# Substitutions at a nanobody's interface with a bacterial ATP-binding protein

The starting design is a nanobody that lays its CDR3 along a strand of the target and its CDR2 against a helix. The target is an ATP-binding protein from Actinomycetaceae, possibly just one domain of it. Every structure and binding effect here is predicted by computation, and none is measured in a laboratory.

Target sequence: MIIQIGITGVTRELSFEVKMSEDELFSKVREALEGKTNLEFTDAKERRVIIPSDKLGYVLVAESKRGPVGFTV

Starting design: QVQLQESGGGLVQAGGSLRLSCAASGRISSDIVFGWFRQAPGKEREFVATINWRRGYTYYTDSVKGRFTISRDNAKNTVYLQMNSLKPDDTAVYYCAAVRARYGIPLSQEYYKYWGQGTQVTVSS

Folding the sequences together gives this model.
């Protein structure tokens, strides 16, 4: 699954391939935002990703028919 | 491909309530996330609330939690913002916005692709 993350103050969108489900992603993001803690996960390349919740501009999963592209119009 | 039209704005006294509506038309699918933003005079547009159409989960900015409720009516393709316990600081033009996505929490305005024209909310002291 490809997720897109925007960071506050940074124009470049980050993209990660992850093996978690959409429901697992939602739960992780919601917990981080509500608890004011870090969003933490491991991507498909086994890289650890840690993002402070106050820096999140967006976390999105694209429409079902879209491939792994960055942000688009 | 998605048109948004806000309604329900007006003048209300502090402590009062108002419900905004955002009617969506065009190519609507369940892969859409709606949001409300507001812009007070002389300030930048700020995030208020978001709702994921498919599963109905929501997120709110801290200053409106417990006072505002975002909701949807699937049959009418309409998003609502119920605003209770209004304060003069809530005075702004309120905008409905949308982006095509399966899931998400888009907190920043630059990711939303479709925008309404805005509805004025004025809260008198």
């Amino acid at each position: 699954m490809i997720i897109q993350i925007g960071i506050t103050g940074v124009t470049r969108e980050l993209s990660f391939e992850v093996k978690m489900s959409e429901d697992e992603l939602f739960s992780k993001v919601r917990e981080a935002l509500e608890g004011k803690t870090n969003l933490e996960f491991t991507d498909a390349k086994e890289r650890r990703v840690i993002i402070p919740s106050d820096k999140l501009g967006y976390v999105l999963v694209a429409e079902s028919k879209r491939g792994p592209v960055g942000f688009t119009v | 491909q998605v048109q948004l039209q806000e309604s329900g704005g007006g003048l209300v006294q502090a402590g009062g309530s108002l419900r905004l509506s955002c009617a969506a038309s065009g190519r609507i699918s369940s892969d859409i996330v709606f949001g409300w933003f507001r812009q007070a005079p002389g300030k930048e547009r700020e995030f208020v609330a978001t709702i994921n159409w498919r599963r109905g989960y929501t997120y709110y900015t801290d200053s409106v939690k417990g006072r505002f409720t975002i909701s949807r009516d699937n049959a009418k393709n309409t998003v609502y913002l119920q605003m209770n316990s209004l304060k003069p600081d809530d005075t702004a033009v309120y905008y409905c916005a949308a982006v095509r996505a399966r899931y998400g929490i888009p907190l920043s305005q630059e990711y939303y692709k479709y925008w309404g024209q805005g509805t004025q909310v004025t809260v008198s002291s």

Residues are numbered sequentially along each chain, without an antibody numbering scheme. CDR3 forms backbone hydrogen bonds with target G57, V59 and V61. In CDR2, R54 and R55 form salt bridges with target E22 and D23, while Y57 and Y59 rest on target F26 and L33. Each trial makes one substitution in the baseline, the best design so far.

## The helix face and the strand beside it

The first trial is Y59M, and its predicted affinity comes out behind the baseline's. The binder's tyrosine packs against target L33, whereas the methionine variant has no reliable pose. A broad, rigid ring may cover this patch of helix better than a flexible chain.

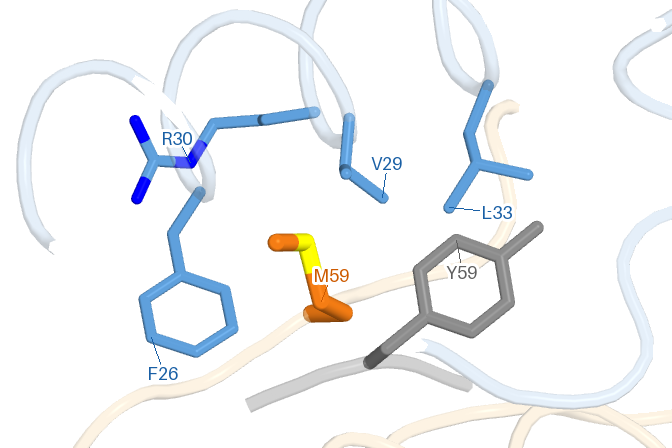
Y59M near target F26, R30 and L33, with the old side chain gray, the new one orange and target residues blue. These views use one predicted model apiece and draw its polar contacts as dashes; the text goes by what most predictions agree on, which may be fewer bonds.

If R102Y is introduced into CDR3, binding is predicted to weaken. The arginine lies against target E22, V61 and S64, forming a salt bridge with E22 and a backbone hydrogen bond with V61. Tyrosine cannot supply that charge and may be awkward to fit, though the variant's pose is too uncertain to tell.

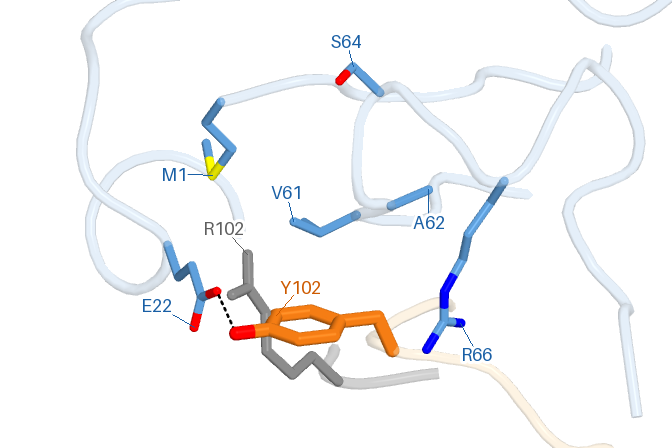
R102Y with target E22, V61, A62 and S64.

For Y103R, we'd expect binding on par with the baseline's. Both residues contact target V61 and bond to its backbone, and arginine replaces packing on target E22 with a salt bridge. The pose shifts, adding contacts along the helix while binder D31 and R100 lose contacts with target S64 and E63. These gains and losses may cancel.

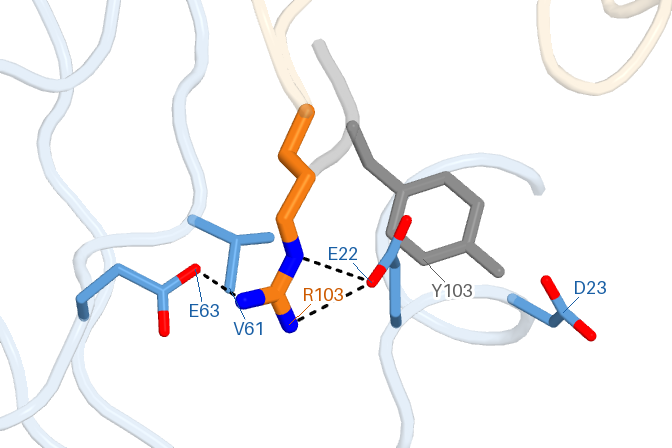
Y103R with target E22, D23, V61 and E63.

With A101N introduced, predicted affinity falls sharply. The binder's alanine only grazes the target from L60 to E63, and the variant cannot be placed with confidence. Asparagine plausibly crowds the strand or buries a polar amide without partners, so a residue with little contact is not necessarily free to grow.

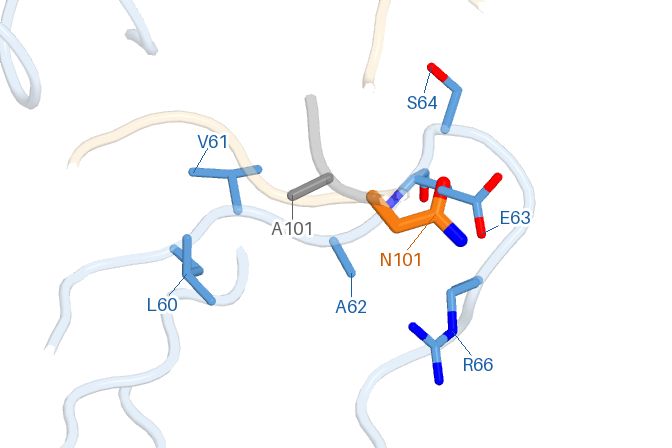
A101N overlaid on the baseline's pose, with target L60, V61, A62 and E63.

Carrying R102D, the modelled complex appears far less stable than the baseline. No dependable pose emerges, but the chemistry suggests a cause: where the binder's arginine pairs with target E22, aspartate would bring negative charge to an already acidic surface.

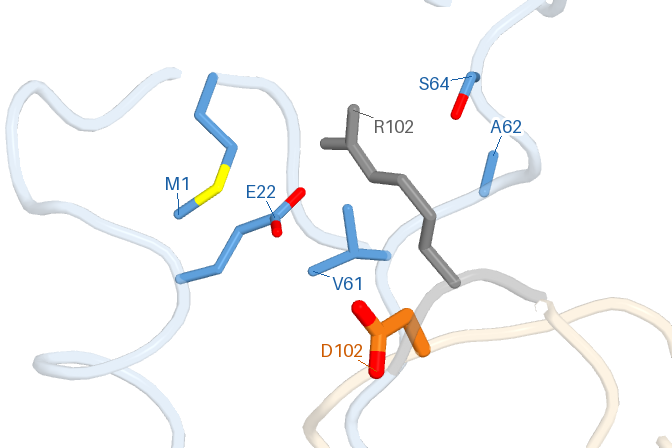
R102D overlaid on the baseline's pose, with target E22, V61 and S64.

## CDR3 along the strand edge

The predicted affinity of the L107R variant comes out even with the baseline's. Arginine keeps the leucine's backbone hydrogen bond to target G57, packs on target L33 and bonds to the backbone of target S53 and L56. The cost of desolvating and ordering a long, charged side chain may offset these additions, and leucine stays.

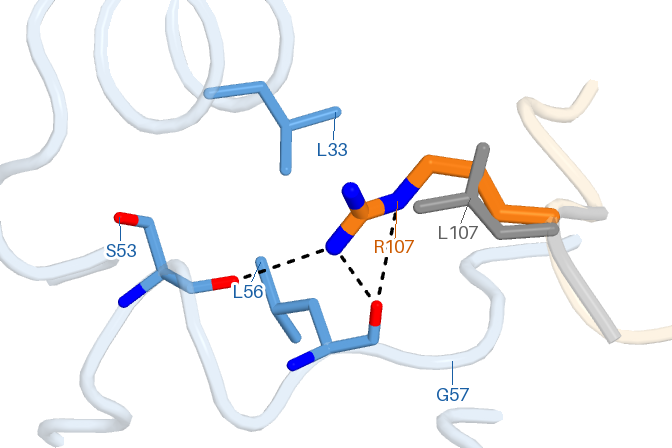
L107R with target L33, S53, L56 and G57.

If Y103T is introduced, binding is predicted to improve. Like tyrosine, threonine packs on target E22 and V61 and bonds to the V61 backbone. Elsewhere, binder Y59 gains contact with target R30 and binder A101 with target L60, while binder D31 loses a hydrogen bond to target S64. Threonine's preference for extended backbones may help, although the local contacts do not explain the gain. Y103T joins the baseline.

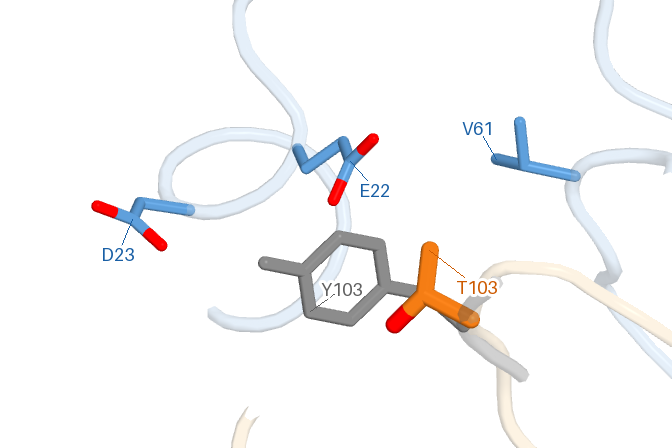
Y103T with target E22, D23 and V61.

For G104L, we'd expect weaker binding than the baseline's. The glycine makes only glancing contact with target F26, V59 and L60. Leucine reaches target L25 and V61 and bonds to the V59 backbone, but binder D31, A101 and R102 all lose packing. The added bulk seems to unseat other parts of the interface.

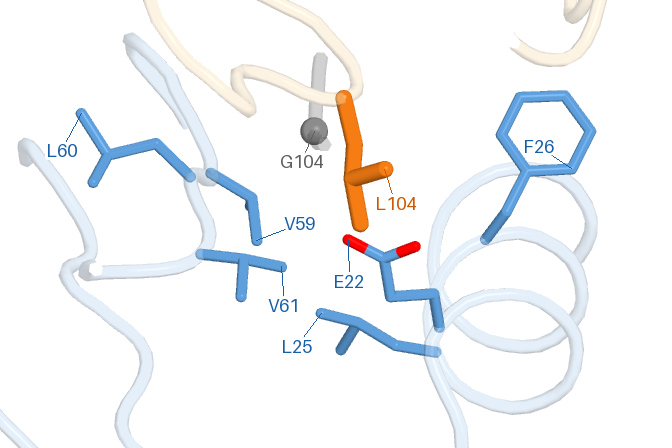
G104L with target L25, F26, V59, L60 and V61.

With P106I introduced, predicted affinity rises. Proline packs on target L60, while isoleucine spans both L60 and Y58. A branched hydrophobic residue suits these neighboring side chains on one face of the strand, and it probably fits an extended backbone better than proline. Binder R55 also gains a salt bridge to target E22, though binder Y57, Y59 and A101 lose some packing. P106I is carried forward.

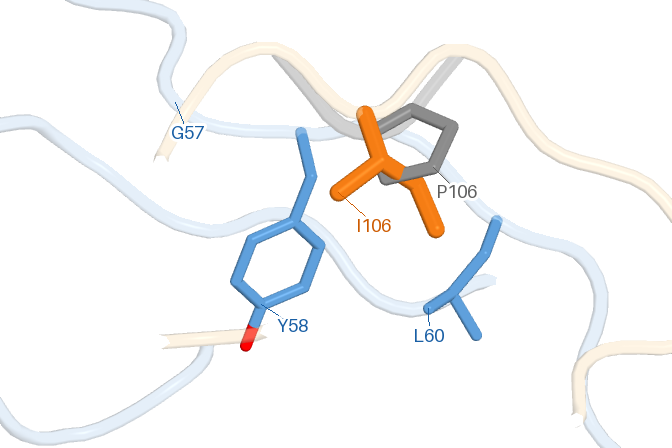
P106I with target G57, Y58 and L60.

Carrying S108G, the modelled complex appears more stable than the baseline. Glycine gives up serine's packing and additional hydrogen bond at target G57, keeping only the bond between the backbones. In CDR2, R55 and Y57 gain packing on target E22, and Y57 bonds to the backbone of target D23. Glycine's flexibility may let the loop turn more easily and the whole binder settle. S108G joins the baseline.

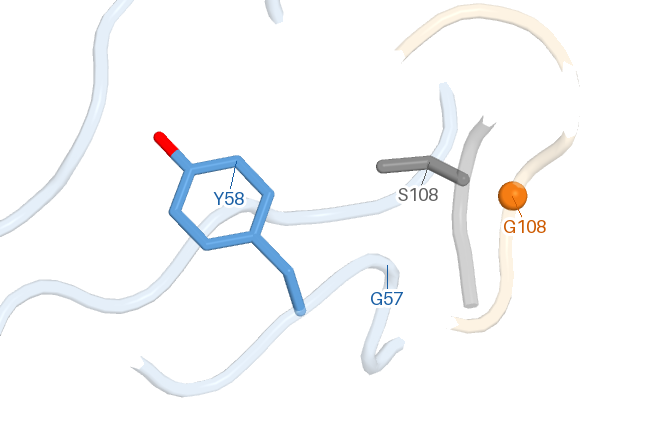
S108G with target G57 and Y58.

## Where the strand meets the helix

The predicted affinity of the G104Y variant comes out far behind the baseline's. No trustworthy pose is found with tyrosine in place of the glycine beside target F26, V59 and L60. As with leucine, the likely problem is lack of room.

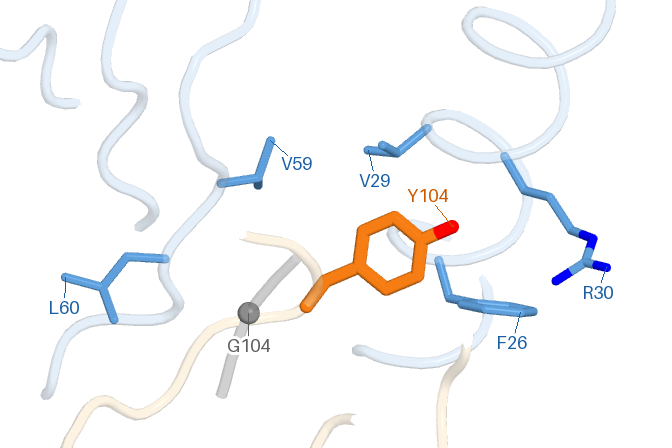
G104Y with target F26, V29, V59 and L60.

If G104A is introduced, binding is predicted to stay about the same. The methyl group turns glycine's slight contact into packing on target L60, but binder I106 loses its own contact there, and contacts with target G70 and F71 change. The site seems to accept a methyl without profiting from it, so glycine remains.

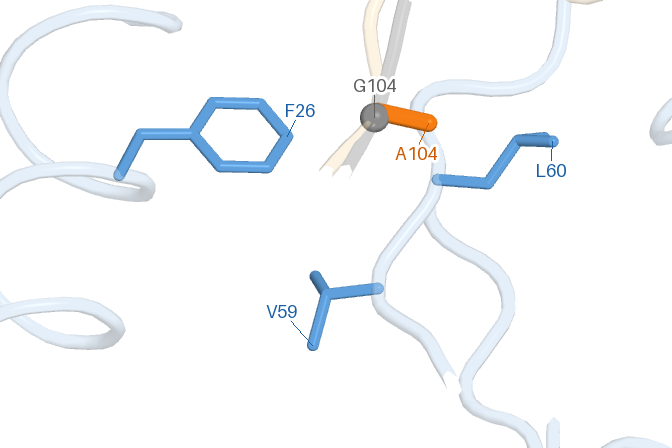
G104A with target F26, V59 and L60.

For T103M, we'd expect weaker binding than the baseline's. In the current pose, threonine packs on target E22 and F26. Methionine keeps both and adds packing on target V61, yet binder R55 and Y57 lose their packing on E22, and Y57 its bond to the target D23 backbone. The local gain may come at CDR2's expense.

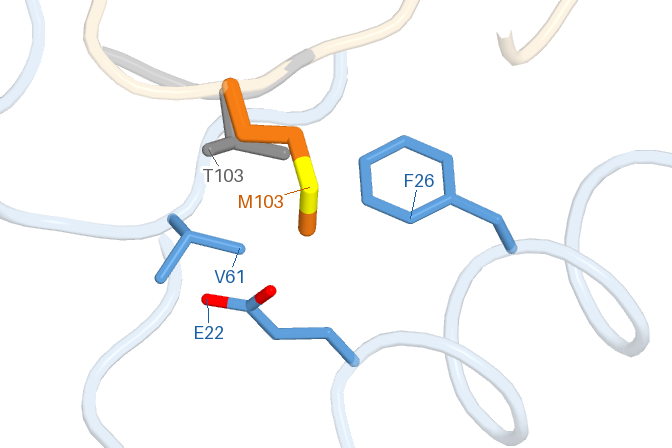
T103M with target E22, F26 and V61.

With R102N introduced, predicted affinity holds steady. In this baseline the arginine has different partners than at the start: a salt bridge with target E63 and a backbone bond with target G70. Asparagine keeps the backbone bond and packs on target V61 and G70, while CDR2 loses some contacts. Positive charge therefore looks dispensable here, at least in this background. Arginine is retained.

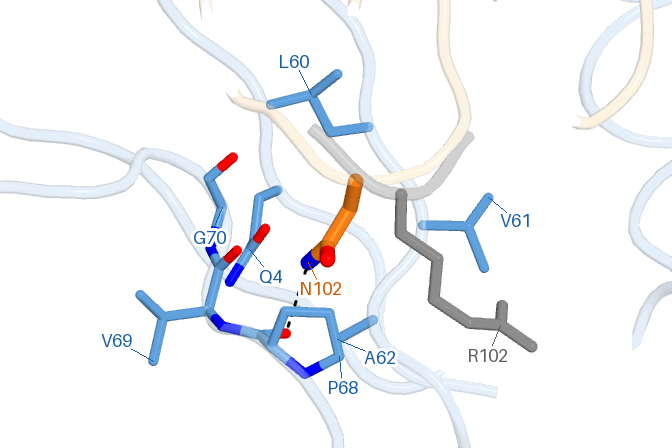
R102N with target V61, A62 and G70.

## On and around the helix

Carrying T58R, the modelled complex appears as stable as the baseline. The CDR2 threonine bonds to target R30 through its backbone. Arginine merely brushes R30, and binder R55 loses packing on target E22. The bond apparently contributes little, and the new charge finds no partner, so threonine stays.

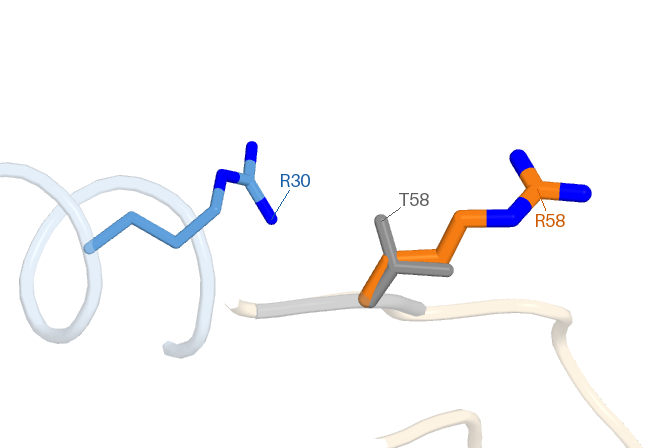
T58R with target R30.

The predicted affinity of the T103F variant comes out even with the baseline's. The ring keeps threonine's contact with target F26 and trades packing on target E22 for L25, L60 and V61. Binder D31 and R100 gain contact with target E63, but binder R55 loses its hold on E22. A large side chain evidently can fit here, so size alone does not explain methionine's result.

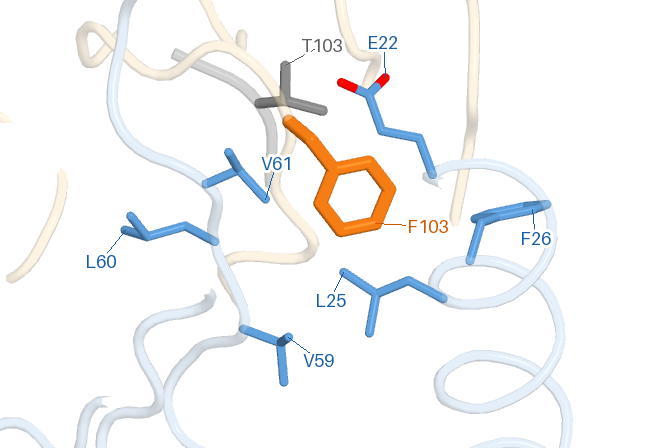
T103F with target L25, F26, L60 and V61.

If T103S is introduced, binding is predicted to stay about the same. Serine keeps the packing on target F26 and the backbone bond to target V61, and it hydrogen-bonds to target E22. That bond may be offset by binder R102 losing its links to target E63 and G70, and by binder D31 approaching the like-charged E63. Threonine remains.

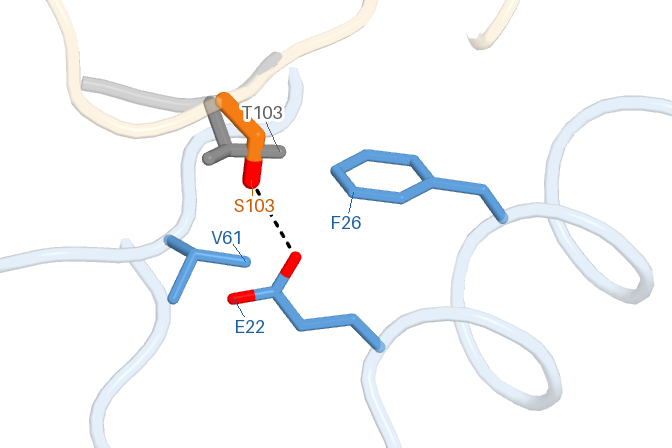
T103S with target E22, F26 and V61.

## The whole interface

The best design carries Y103T, P106I and S108G. It has a confidently modelled interface and is predicted to bind far better than the starting design.

Final design: QVQLQESGGGLVQAGGSLRLSCAASGRISSDIVFGWFRQAPGKEREFVATINWRRGYTYYTDSVKGRFTISRDNAKNTVYLQMNSLKPDDTAVYYCAAVRARTGIILGQEYYKYWGQGTQVTVSS

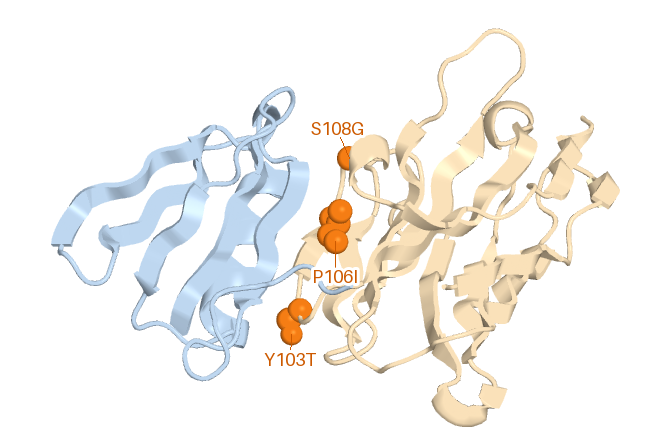
The final complex, with the target pale blue, the binder pale orange and side chains that differ from the start as orange spheres.

The predictions favor a CDR3 that pairs its backbone with the target's strand: binder T103 with V61, I105 with V59, and L107 and G108 with G57. Binder R100 and R102 add backbone bonds to target T72 and G70. Isoleucine at binder position 106 covers target Y58, L60 and F71, and glycine is preferred to serine at 108. Threonine suits 103, with serine and phenylalanine comparable and methionine less favorable.

On the helix, the modelled interface uses binder R54 and R55 against acidic target E22 and D23, and binder Y57 and Y59 against target F26 and L33. Framework D62 and K65 pair with target K36 and E34. Of these binder positions only 59 is tested, and tyrosine is favored over methionine there.

The predictions also favor keeping alanine at binder position 101, glycine or alanine at 104, and arginine or asparagine at 102. They argue against asparagine at 101, bulk at 104, and tyrosine or especially aspartate at 102. Extra contacts at one residue are a poor guide on this target, because they often come with losses elsewhere.